# Reading an antibody interface with a bacterial plasmid killer protein

The target is the bacterial plasmid maintenance system killer protein: MIESFSHKGLEKSFEKDDNSGLPAQQVAKIRSIMAQLEAASKPEEMNFPGSDYHPLKGKRKGVYSAKVTGNYRITFRFNKKDGNAFDVNYEDYH

The starting binder is an antibody Fv: VH: QVQLVQSGAEVKKPGASVKVSCKAFGYTFTRYYIHWVRQAPGQGLEWVGWIAANSGETNYAQKFQGRVTMTRDTSISTAYMELSRLRSDDTAVYYCARNKAYRPYLDIWGQGTMVTVSS VL: DIQMTQSPSSVSASVGDRVTIACRASESVYNLLNWYQQRPGKAPQLLIYAASRLQSGVPSRFSGSGSGTDFTLTINSLQPEDFATYYCQQSLSDPYTFGGGTKLEIK

The predicted pose of the binder on its target:
């Protein structure tokens, strides 16, 4: 289950079904990824076909990534004790 | 209490239209989708489509495309399903049910509306 | 469309029995599978979501398992109120599709 966001557009979409803070062409893919993340209890459950799921390294160790487009990702952390996702963000990997 | 309350039973002739209402109580209507699911007598569950209560965006099963219209009135927390050009195999109980965005499970269902189509 | 196949279509059991109901998806739905109970003359009610999570207020004798294409609903120690029809449903993609149902009858 998702506990928190660091991206306001994701938060509005998730909490209010208000997609005005997200790129319209990517809303359907973002919805799919976030529905999967809401259902997940551990980060490995985000490793589904097309997700390009992987953990981040270095200063971002403990952050995980799933692909929206070639340039944009949903990133998230997991609390191992309760299985909840937090600090969910939508990021440009340019 | 959180509940969905539907309009009463309808008897229609083939070729007519029916409009079923689904009124929400006890929660923020605009944060949820309303789905419509029907069940013919003695049969299983068949998804008809959904409406996003906030935006009014809809998606219909292909079988119903062109015959179904889903609308809502956010001022009275009510969703509607209208089915036109009725035929006898549209006889069913029609349920509304909700899911919250990104939580794709129907956690609250209306009591159902029997629609009977007979000549 | 993702097709959902339930088995068996009906089962007879006694109070106190353990019953399992199987559901298979025509393609992977990951853990986006739900179970509903429908008592005669009543609307369906959510039992289990995300394959294995109990809805609030559902007794702990119900459990769900599986991922991908193969899922199971288990009812331990059947009670009289559990005699109903059970449906699985995938929620990965539109149209949401239901299994054909499993009618649980008293023996």
């Amino acid at each position: 289950m998702i506990e928190s966001f660091s991206h306001k557009g994701l938060e509005k979409s998730f909490e209010k079904d208000d997609n005005s803070g997200l790129p319209a062409q990517q809303v359907a893919k973002i919805r799919s990824i976030m529905a999967q993340l809401e259902a997940a209890s551990k980060p490995e459950e985000m490793n589904f076909p097309g997700s390009d799921y992987h953990p981040l390294k270095g200063k971002r160790k403990g952050v995980y990534s799933a692909k929206v487009t070639g340039n944009y990702r949903i990133t998230f952390r997991f609390n191992k004790k309760d299985g909840n996702a937090f600090d969910v963000n939508y990021e440009d990997y340019h | 209490q959180v509940q969905l309350v539907q309009s009463g039973a309808e008897v229609k002739k083939p070729g007519a239209s029916v409009k079923v209402s689904c009124k929400a109580f006890g929660y923020t209507f605009t944060r949820y989708y309303i789905h419509w699911v029907r069940q013919a007598p003695g049969q299983g569950l068949e998804w008809v489509g959904w409406i996003a209560a906030n935006s009014g965006e809809t998606n219909y099963a292909q079988k119903f495309q062109g015959r179904v219209t889903m609308t809502r009135d956010t001022s009275i927390s009510t969703a509607y399903m209208e089915l036109s050009r009725l035929r006898s195999d549209d006889t069913a109980v029609y349920y509304c049910a909700r899911n919250k965005a990104y939580r794709p499970y129907l956690d609250i269902w209306g009591q159902g509306t029997m629609v009977t189509v007979s000549s | 469309d993702i097709q959902m196949t339930q088995s068996p279509s009906s089962v007879s059991a006694s109070v106190g029995d353990r019953v399992t109901i199987a559901c298979r998806a025509s393609e992977s739905v990951y853990n986006l599978l739900n179970w509903y109970q429908q008592r005669p003359g009543k609307a369906p009610q959510l039992l289990i979501y995300a394959a294995s999570r109990l809805q609030s207020g559902v007794p702990s004798r119900f459990s769900g398992s599986g991922s991908g294409t193969d899922f199971t609903l288990t009812i331990n120690s059947l009670q009289p109120e559990d005699f109903a029809t059970y449906y699985c449903q995938q929620s990965l993609s539109d149209p949401y599709t239901f299994g054909g149902g499993t009618k649980l009858e008293i023996k």

The site is largely helical. One stretch, Ser13 to Asp17, places Phe14 beside several charged side chains. Another runs from Arg31 to Ala40, with Glu45, Phe48 and Pro49 beyond it.

Binder residues carry H: for the heavy chain or L: for the light chain, and target residues have no prefix. Numbering is sequential along each chain, without an antibody numbering scheme. Each round edits the best design so far, called the parent. All structures and outcomes here are computed predictions about the interface, and none is measured.

## The heavy-chain loops

Q: Is the binder predicted to be worse than its parent after H:Tyr102 to Phe?

A: Yes, it is predicted to bind worse. In CDR-H3, the tyrosine hydrogen-bonds to Ser13 and nestles against Ser13, Phe14, Arg31 and Met34. Phenylalanine lacks only the hydroxyl, which suggests that this group matters, though the variant cannot be placed reliably. The tyrosine stays.

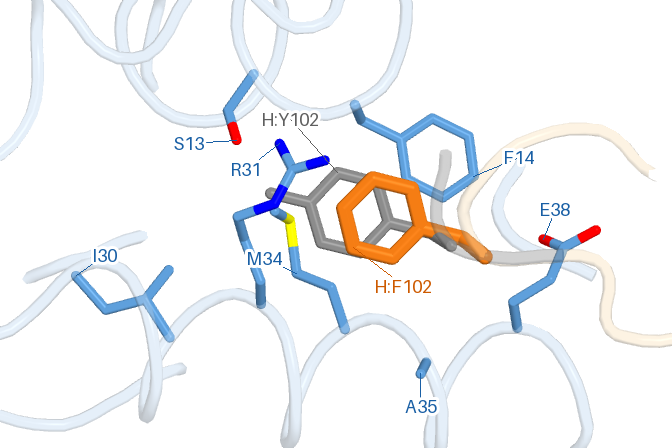
H:Tyr102 to Phe near Ser13, Phe14, Arg31 and Met34, with the old side chain gray, the new one orange and target residues blue. Throughout, dashed lines are the polar contacts of just the one model drawn; the text goes by what most predictions agree on, which may be fewer bonds.

Q: Is H:Pro104 to Glu predicted to strengthen or weaken binding?

A: It is predicted to strengthen it, and the variant becomes the parent. This CDR-H3 proline has no lasting target contact, and glutamate only grazes Ala35. Elsewhere, H:Arg31 settles against Lys16 and H:Lys100 against Glu15, so removing the rigid proline may help the loops seat themselves.

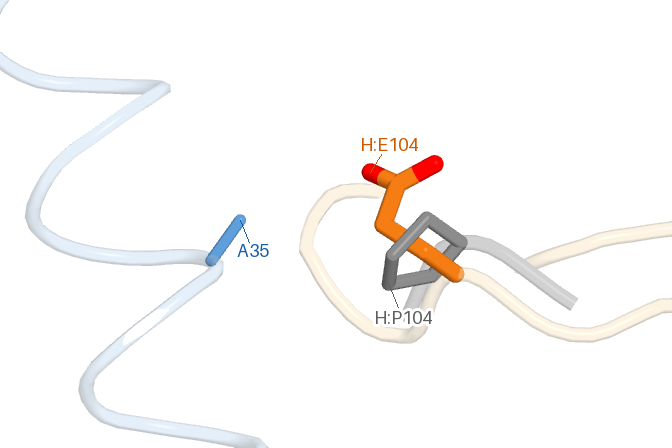
H:Pro104 to Glu, shown with Ala35.

Q: Does H:Arg31 to Tyr weaken or strengthen the modelled association?

A: It strengthens the modelled association and is carried forward. The CDR-H1 arginine lies against Glu15 and Lys16, bringing two positive charges close together. Tyrosine covers the same residues without a charge, probably relieving repulsion from Lys16. H:Tyr33 also gains packing against target Arg31, while H:Ala101 loses its packing against Asp17.

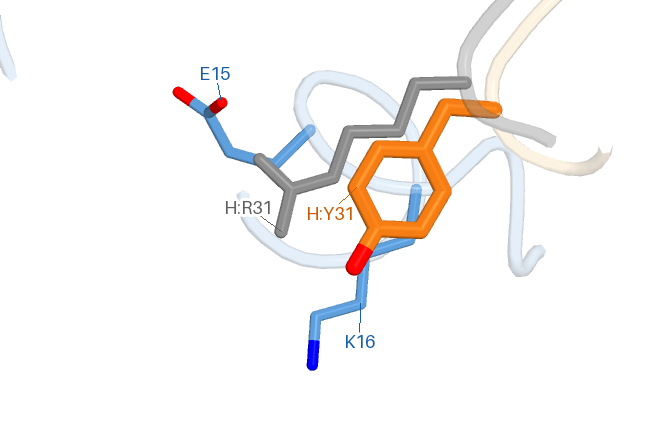
H:Arg31 to Tyr beside Glu15 and Lys16.

## Around Glu38

Q: Does H:Arg103 to Phe reduce predicted affinity?

A: Yes, predicted affinity falls sharply, and the parent stands. The CDR-H3 arginine rests against Phe14 and Glu38 and forms a salt bridge with the latter. The variant has no dependable binding geometry, but a neutral ring cannot replace that charge pairing, a likely reason for the drop.

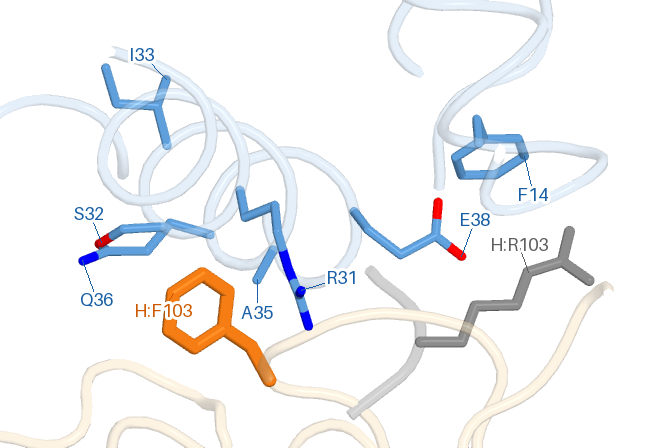
H:Arg103 to Phe, overlaid on the parent's pose near Phe14, Ala35 and Glu38.

Q: Does the L:Arg53 to Ser variant gain or lose predicted affinity?

A: It loses a great deal of predicted affinity and is dropped. From CDR-L2, arginine hydrogen-bonds to the backbone of Glu38 and Ala40. Serine seems too short to reach and holds no stable contact. H:Tyr31, H:Tyr33 and H:Arg103 also lose some packing, although H:Ala101 returns to Asp17.

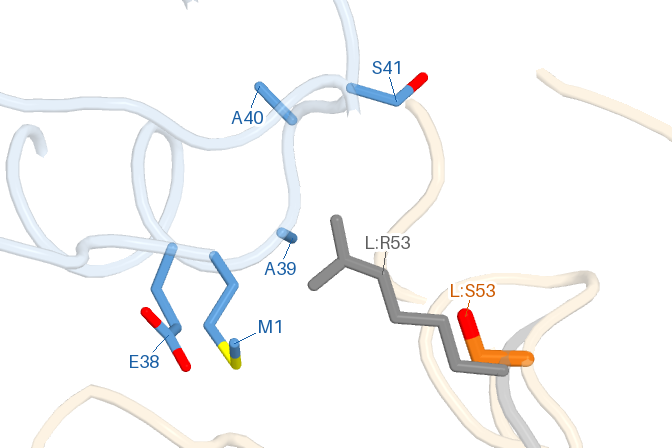
L:Arg53 to Ser beside Glu38, Ala39 and Ala40.

## CDR-H3 and the flanking loops

Q: Is the binder predicted to be worse after H:Thr30 to Phe, H:Tyr102 to Phe and L:Tyr30 to Ser?

A: Yes, it is predicted to bind far worse, so none is kept. In the parent, H:Thr30 skims Lys16 and Asp17, H:Tyr102 bonds to Ser13, and L:Tyr30 lies across Gln36, Phe48 and Pro49. The variant's placement is uncertain. Losing a hydroxyl and a light-chain ring could both hurt, but the three effects cannot be separated.

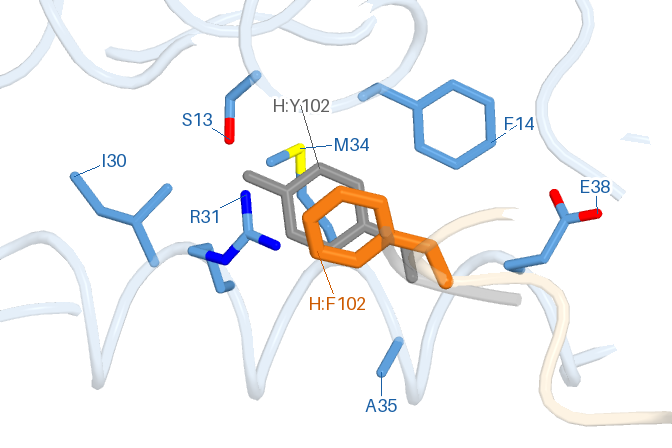
H:Tyr102 to Phe among Ser13, Phe14, Arg31 and Met34.

Q: Are H:Lys100 to Pro and H:Tyr102 to Gly together predicted to strengthen or weaken binding?

A: They are predicted to weaken it greatly, and the parent stays. Proline gives up the lysine's salt bridge and packing with Glu15. Glycine makes a backbone hydrogen bond to Phe14 but has nothing to fill the tyrosine's space. Packing shifts elsewhere too: L:Tyr49 and L:Arg53 meet Met1, while L:Tyr30 leaves Pro49. Either edit could contribute to the loss.

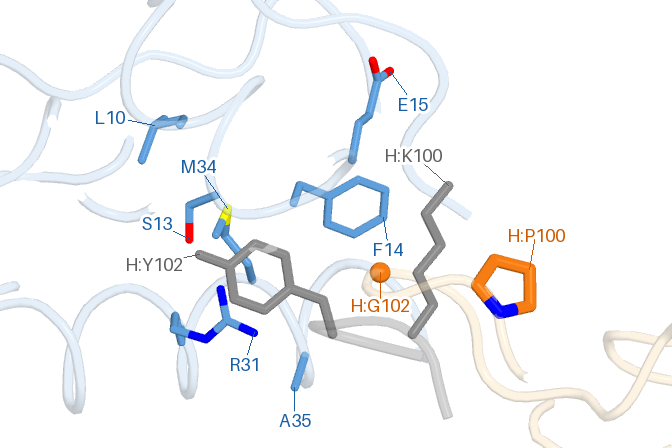
H:Lys100 to Pro and H:Tyr102 to Gly, with Ser13, Phe14, Glu15 and Arg31.

Q: Does H:Tyr102 to Arg weaken or strengthen the modelled association?

A: It weakens the modelled association severely and is set aside. No trustworthy pose emerges. Arginine can donate hydrogen bonds, but its flexible, positive side chain probably suits neither the nonpolar Phe14 and Met34 nor the positive target Arg31, all of which the tyrosine touches.

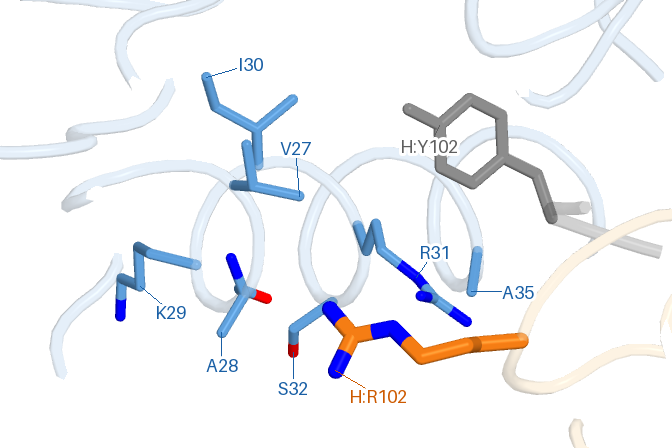
H:Tyr102 to Arg, overlaid on the parent's pose near Ile30, Arg31 and Ser32.

Q: Does H:Tyr102 to His reduce predicted affinity?

A: Yes, predicted affinity decreases, so tyrosine stays. Histidine preserves the Ser13 hydrogen bond, adds one to its backbone and still lies against Phe14, Arg31 and Met34. It no longer packs against Ser13, and target Arg31 trades packing with H:Tyr33 for a salt bridge to H:Glu57. Hydrogen bonding alone seems insufficient, perhaps because the smaller ring fills the space less well.

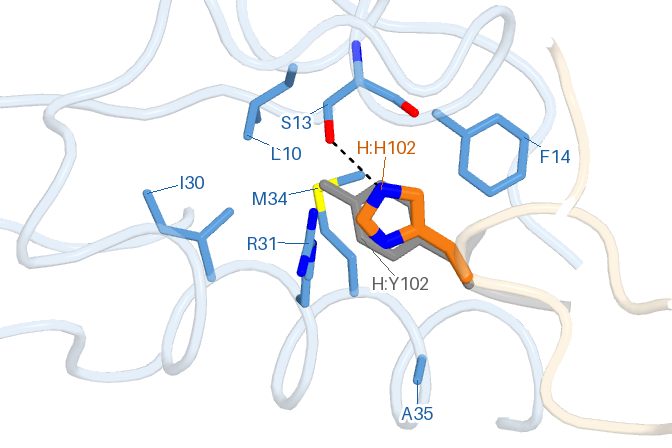
H:Tyr102 to His among Ser13, Phe14, Arg31 and Met34.

Q: Does the L:Arg53 to Val variant gain or lose predicted affinity?

A: It loses predicted affinity heavily and is discarded. Its placement is unreliable, but a short, nonpolar side chain cannot reproduce arginine's hydrogen bonds to the Glu38 and Ala40 backbone. Together with serine, this points to a need for both reach and hydrogen-bond donors.

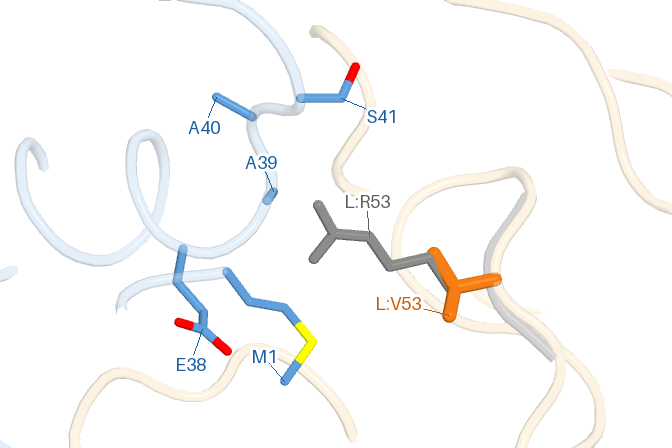
L:Arg53 to Val, overlaid on the parent's pose near Glu38, Ala39 and Ala40.

Q: Is the binder predicted to be worse than its parent after H:Tyr102 to Asn?

A: Yes, it is predicted to bind far worse, and the parent stands. The new contacts cannot be read with confidence. Asparagine could in principle bond to Ser13, but it offers no ring to Phe14, Arg31 and Met34, which may explain why it fares worse than histidine.

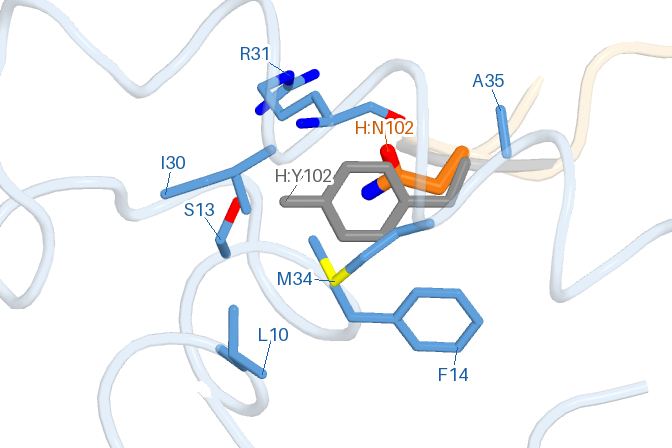
H:Tyr102 to Asn, with Ser13, Phe14, Arg31 and Met34.

## Asp17 and the light-chain edge

Q: Are H:Ala52 to Arg and H:Glu57 to Asp together predicted to strengthen or weaken binding?

A: They are predicted to strengthen it, and both CDR-H2 edits join the parent. Alanine only brushes Asp17, whereas arginine forms a salt bridge with it and hydrogen-bonds to its backbone. H:Tyr33 meanwhile lets go of Asp17. Neither acid at H:57 keeps a target contact, so the new charge pair is a plausible explanation, though neither edit is tested alone.

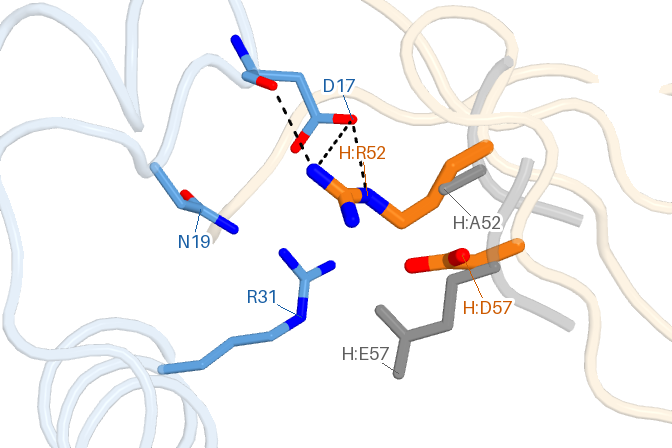
H:Ala52 to Arg and H:Glu57 to Asp near target Asp17, Asn19 and Arg31.

Q: Do H:Arg52 to Ser and L:Leu92 to Phe weaken or strengthen the modelled association?

A: They weaken the modelled association, and the pair is dropped. Serine hydrogen-bonds to Asp17 and H:Tyr33 returns to that residue, but the salt bridge is gone. In CDR-L3, phenylalanine grazes Gln36 just as leucine does. The lost charge pair is the likelier cause, although the edits are not separated.

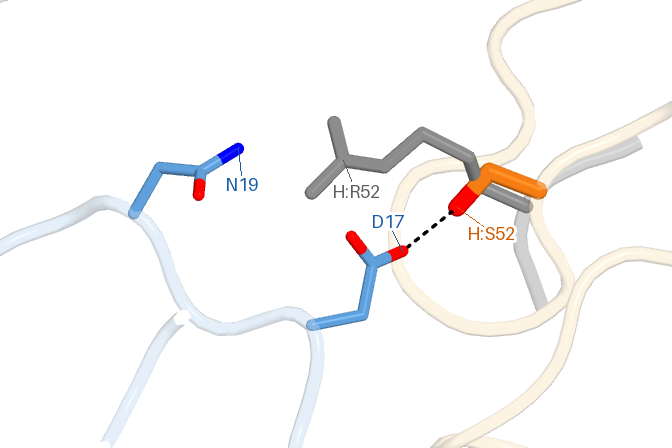
H:Arg52 to Ser beside Asp17 and Asn19.

## Around Phe14 and Met34

Q: Do H:Ala101 to Trp and L:Tyr30 to Gln reduce predicted affinity?

A: Yes, predicted affinity drops steeply, and neither is kept. The alanine lightly touches Ser13, Phe14, Asp17 and Arg31, while L:Tyr30 rests on Gln36 and Phe48. Tryptophan may be too bulky, and glutamine removes an aromatic surface. Without a reliable structure or separate edits, the cause remains open.

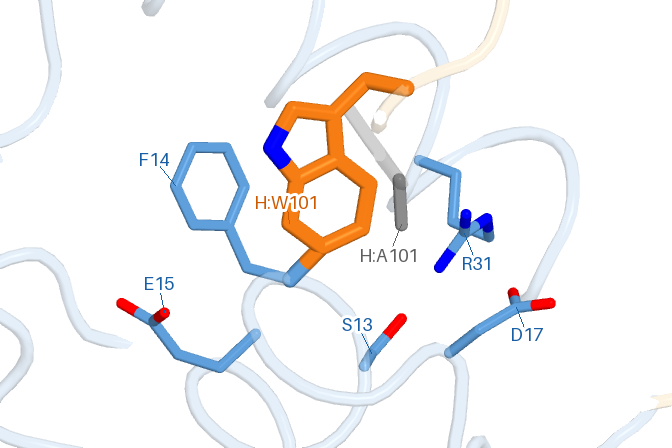
H:Ala101 to Trp among Ser13, Phe14, Asp17 and Arg31.

Q: On the present parent, does H:Tyr102 to Phe gain or lose predicted affinity?

A: It loses predicted affinity by a wide margin, so tyrosine remains. This time the contacts are readable: phenylalanine keeps the tyrosine's packing partners and adds Ala35, but lacks the Ser13 hydrogen bond. L:Tyr30 also slips off Gln36. A ring apparently needs its polar group here.

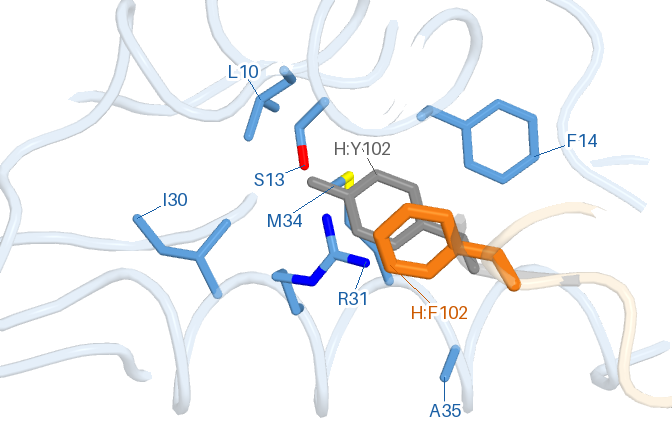
H:Tyr102 to Phe, with Ser13, Phe14, Met34 and Ala35.

Q: Is the binder predicted to be worse after H:Arg103 to Gly?

A: Yes, it is predicted to bind far worse, and arginine stays. Glycine removes the side chain that leans on Glu38 and pairs with its charge, and no convincing pose results. Since both a large neutral residue and a tiny one fare badly, the positive charge probably matters.

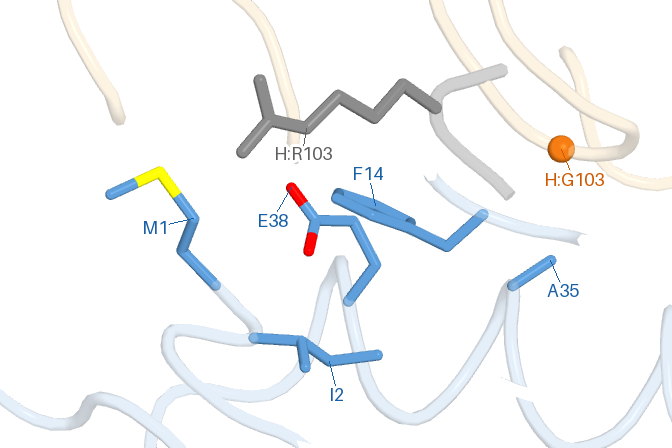
H:Arg103 to Gly, overlaid on the parent's pose near Phe14, Ala35 and Glu38.

## From target Arg31 to Glu45

Q: Are H:Asn99 to Leu, L:Asn31 to Arg and L:Leu92 to Phe together predicted to strengthen or weaken binding?

A: They are predicted to strengthen it, and all three are carried forward. L:Arg31 replaces a hydrogen bond to Glu45 with a salt bridge, a natural match for that acid. H:Leu99 brushes target Arg31, where asparagine has no lasting contact, and L:Phe92 grazes Ser32 as well as Gln36.

Elsewhere, H:Ala101 settles against target Arg31 and L:Leu32 against Ala35, while H:Lys100 exchanges its Glu15 salt bridge for a hydrogen bond to the Phe14 backbone. The credit belongs to the combination.

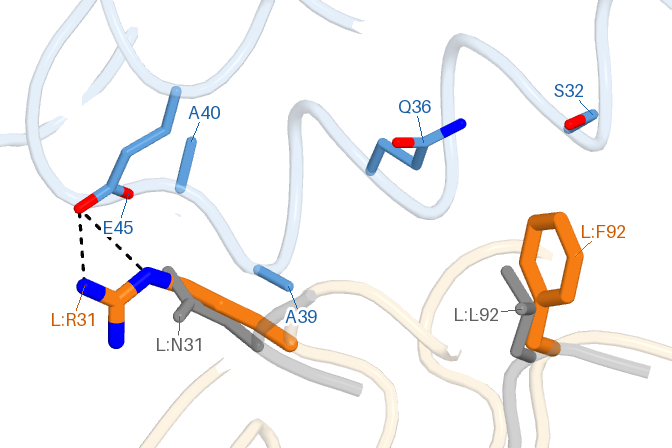
L:Asn31 to Arg and L:Leu92 to Phe, with Ser32, Gln36 and Glu45.

Q: Does H:Tyr33 to Phe weaken or strengthen the modelled association?

A: It does neither: predicted binding stays about the same, and the parent is retained. The CDR-H1 ring loses its hydrogen bond to target Arg31 but still lies against it. H:Tyr31 gains packing with Glu15, and H:Ala101 eases off target Arg31. Unlike the hydroxyl of H:Tyr102, this one appears dispensable.

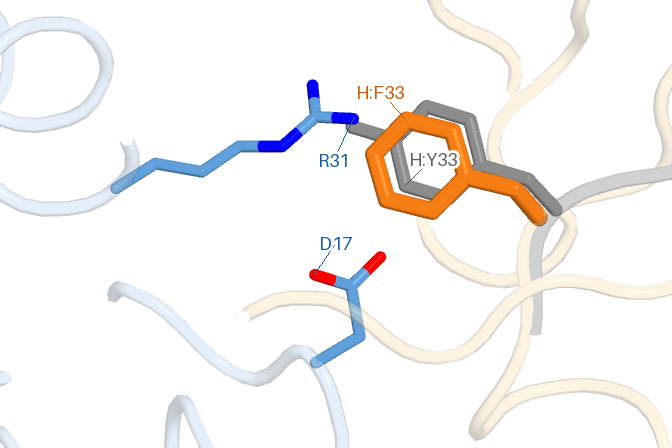
H:Tyr33 to Phe beside target Asp17 and Arg31.

## The whole interface

The best design overall is: VH: QVQLVQSGAEVKKPGASVKVSCKAFGYTFTYYYIHWVRQAPGQGLEWVGWIRANSGDTNYAQKFQGRVTMTRDTSISTAYMELSRLRSDDTAVYYCARLKAYREYLDIWGQGTMVTVSS VL: DIQMTQSPSSVSASVGDRVTIACRASESVYRLLNWYQQRPGKAPQLLIYAASRLQSGVPSRFSGSGSGTDFTLTINSLQPEDFATYYCQQSFSDPYTFGGGTKLEIK

It is predicted to bind far better than the start, with a confidently modelled interface. It carries H:Arg31 to Tyr, H:Ala52 to Arg, H:Glu57 to Asp, H:Asn99 to Leu, H:Pro104 to Glu, L:Asn31 to Arg and L:Leu92 to Phe. In this complex, H:Glu104 forms a salt bridge with target Arg31.

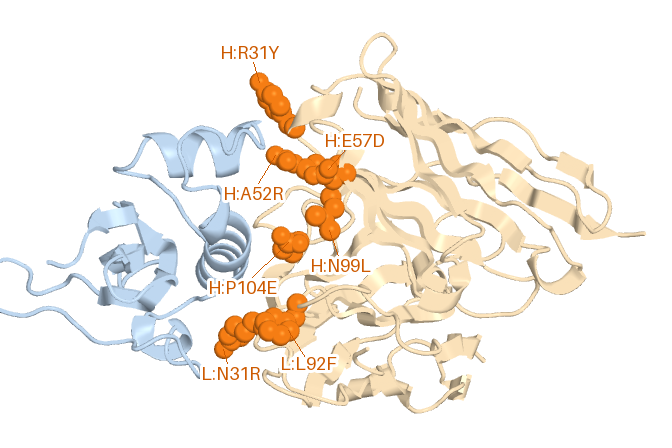
The final complex, with the target pale blue, the binder pale orange and side chains that differ from the start as orange spheres.

The predictions favor a binder built on three anchors. H:102 needs a ring with a hydrogen-bonding tip, and tyrosine serves best of those tried, covering Phe14, Arg31 and Met34 while bonding to Ser13. H:103 favors arginine opposite Glu38, and L:53 favors arginine's long reach to the backbone from Glu38 to Ala40.

Around these anchors, the predictions favor matched charges: neutral H:Tyr31 beside Lys16, acidic H:Glu104 near target Arg31, H:Arg52 at Asp17 and L:Arg31 at Glu45. The last two rest on combined edits, as does the case for keeping H:Lys100, a small H:Ala101 and an aromatic L:Tyr30. At H:33, either tyrosine or phenylalanine serves. The changes to avoid are a positive charge beside Lys16, short or neutral replacements for the anchoring arginines, and loss of either the ring or the hydroxyl of H:Tyr102.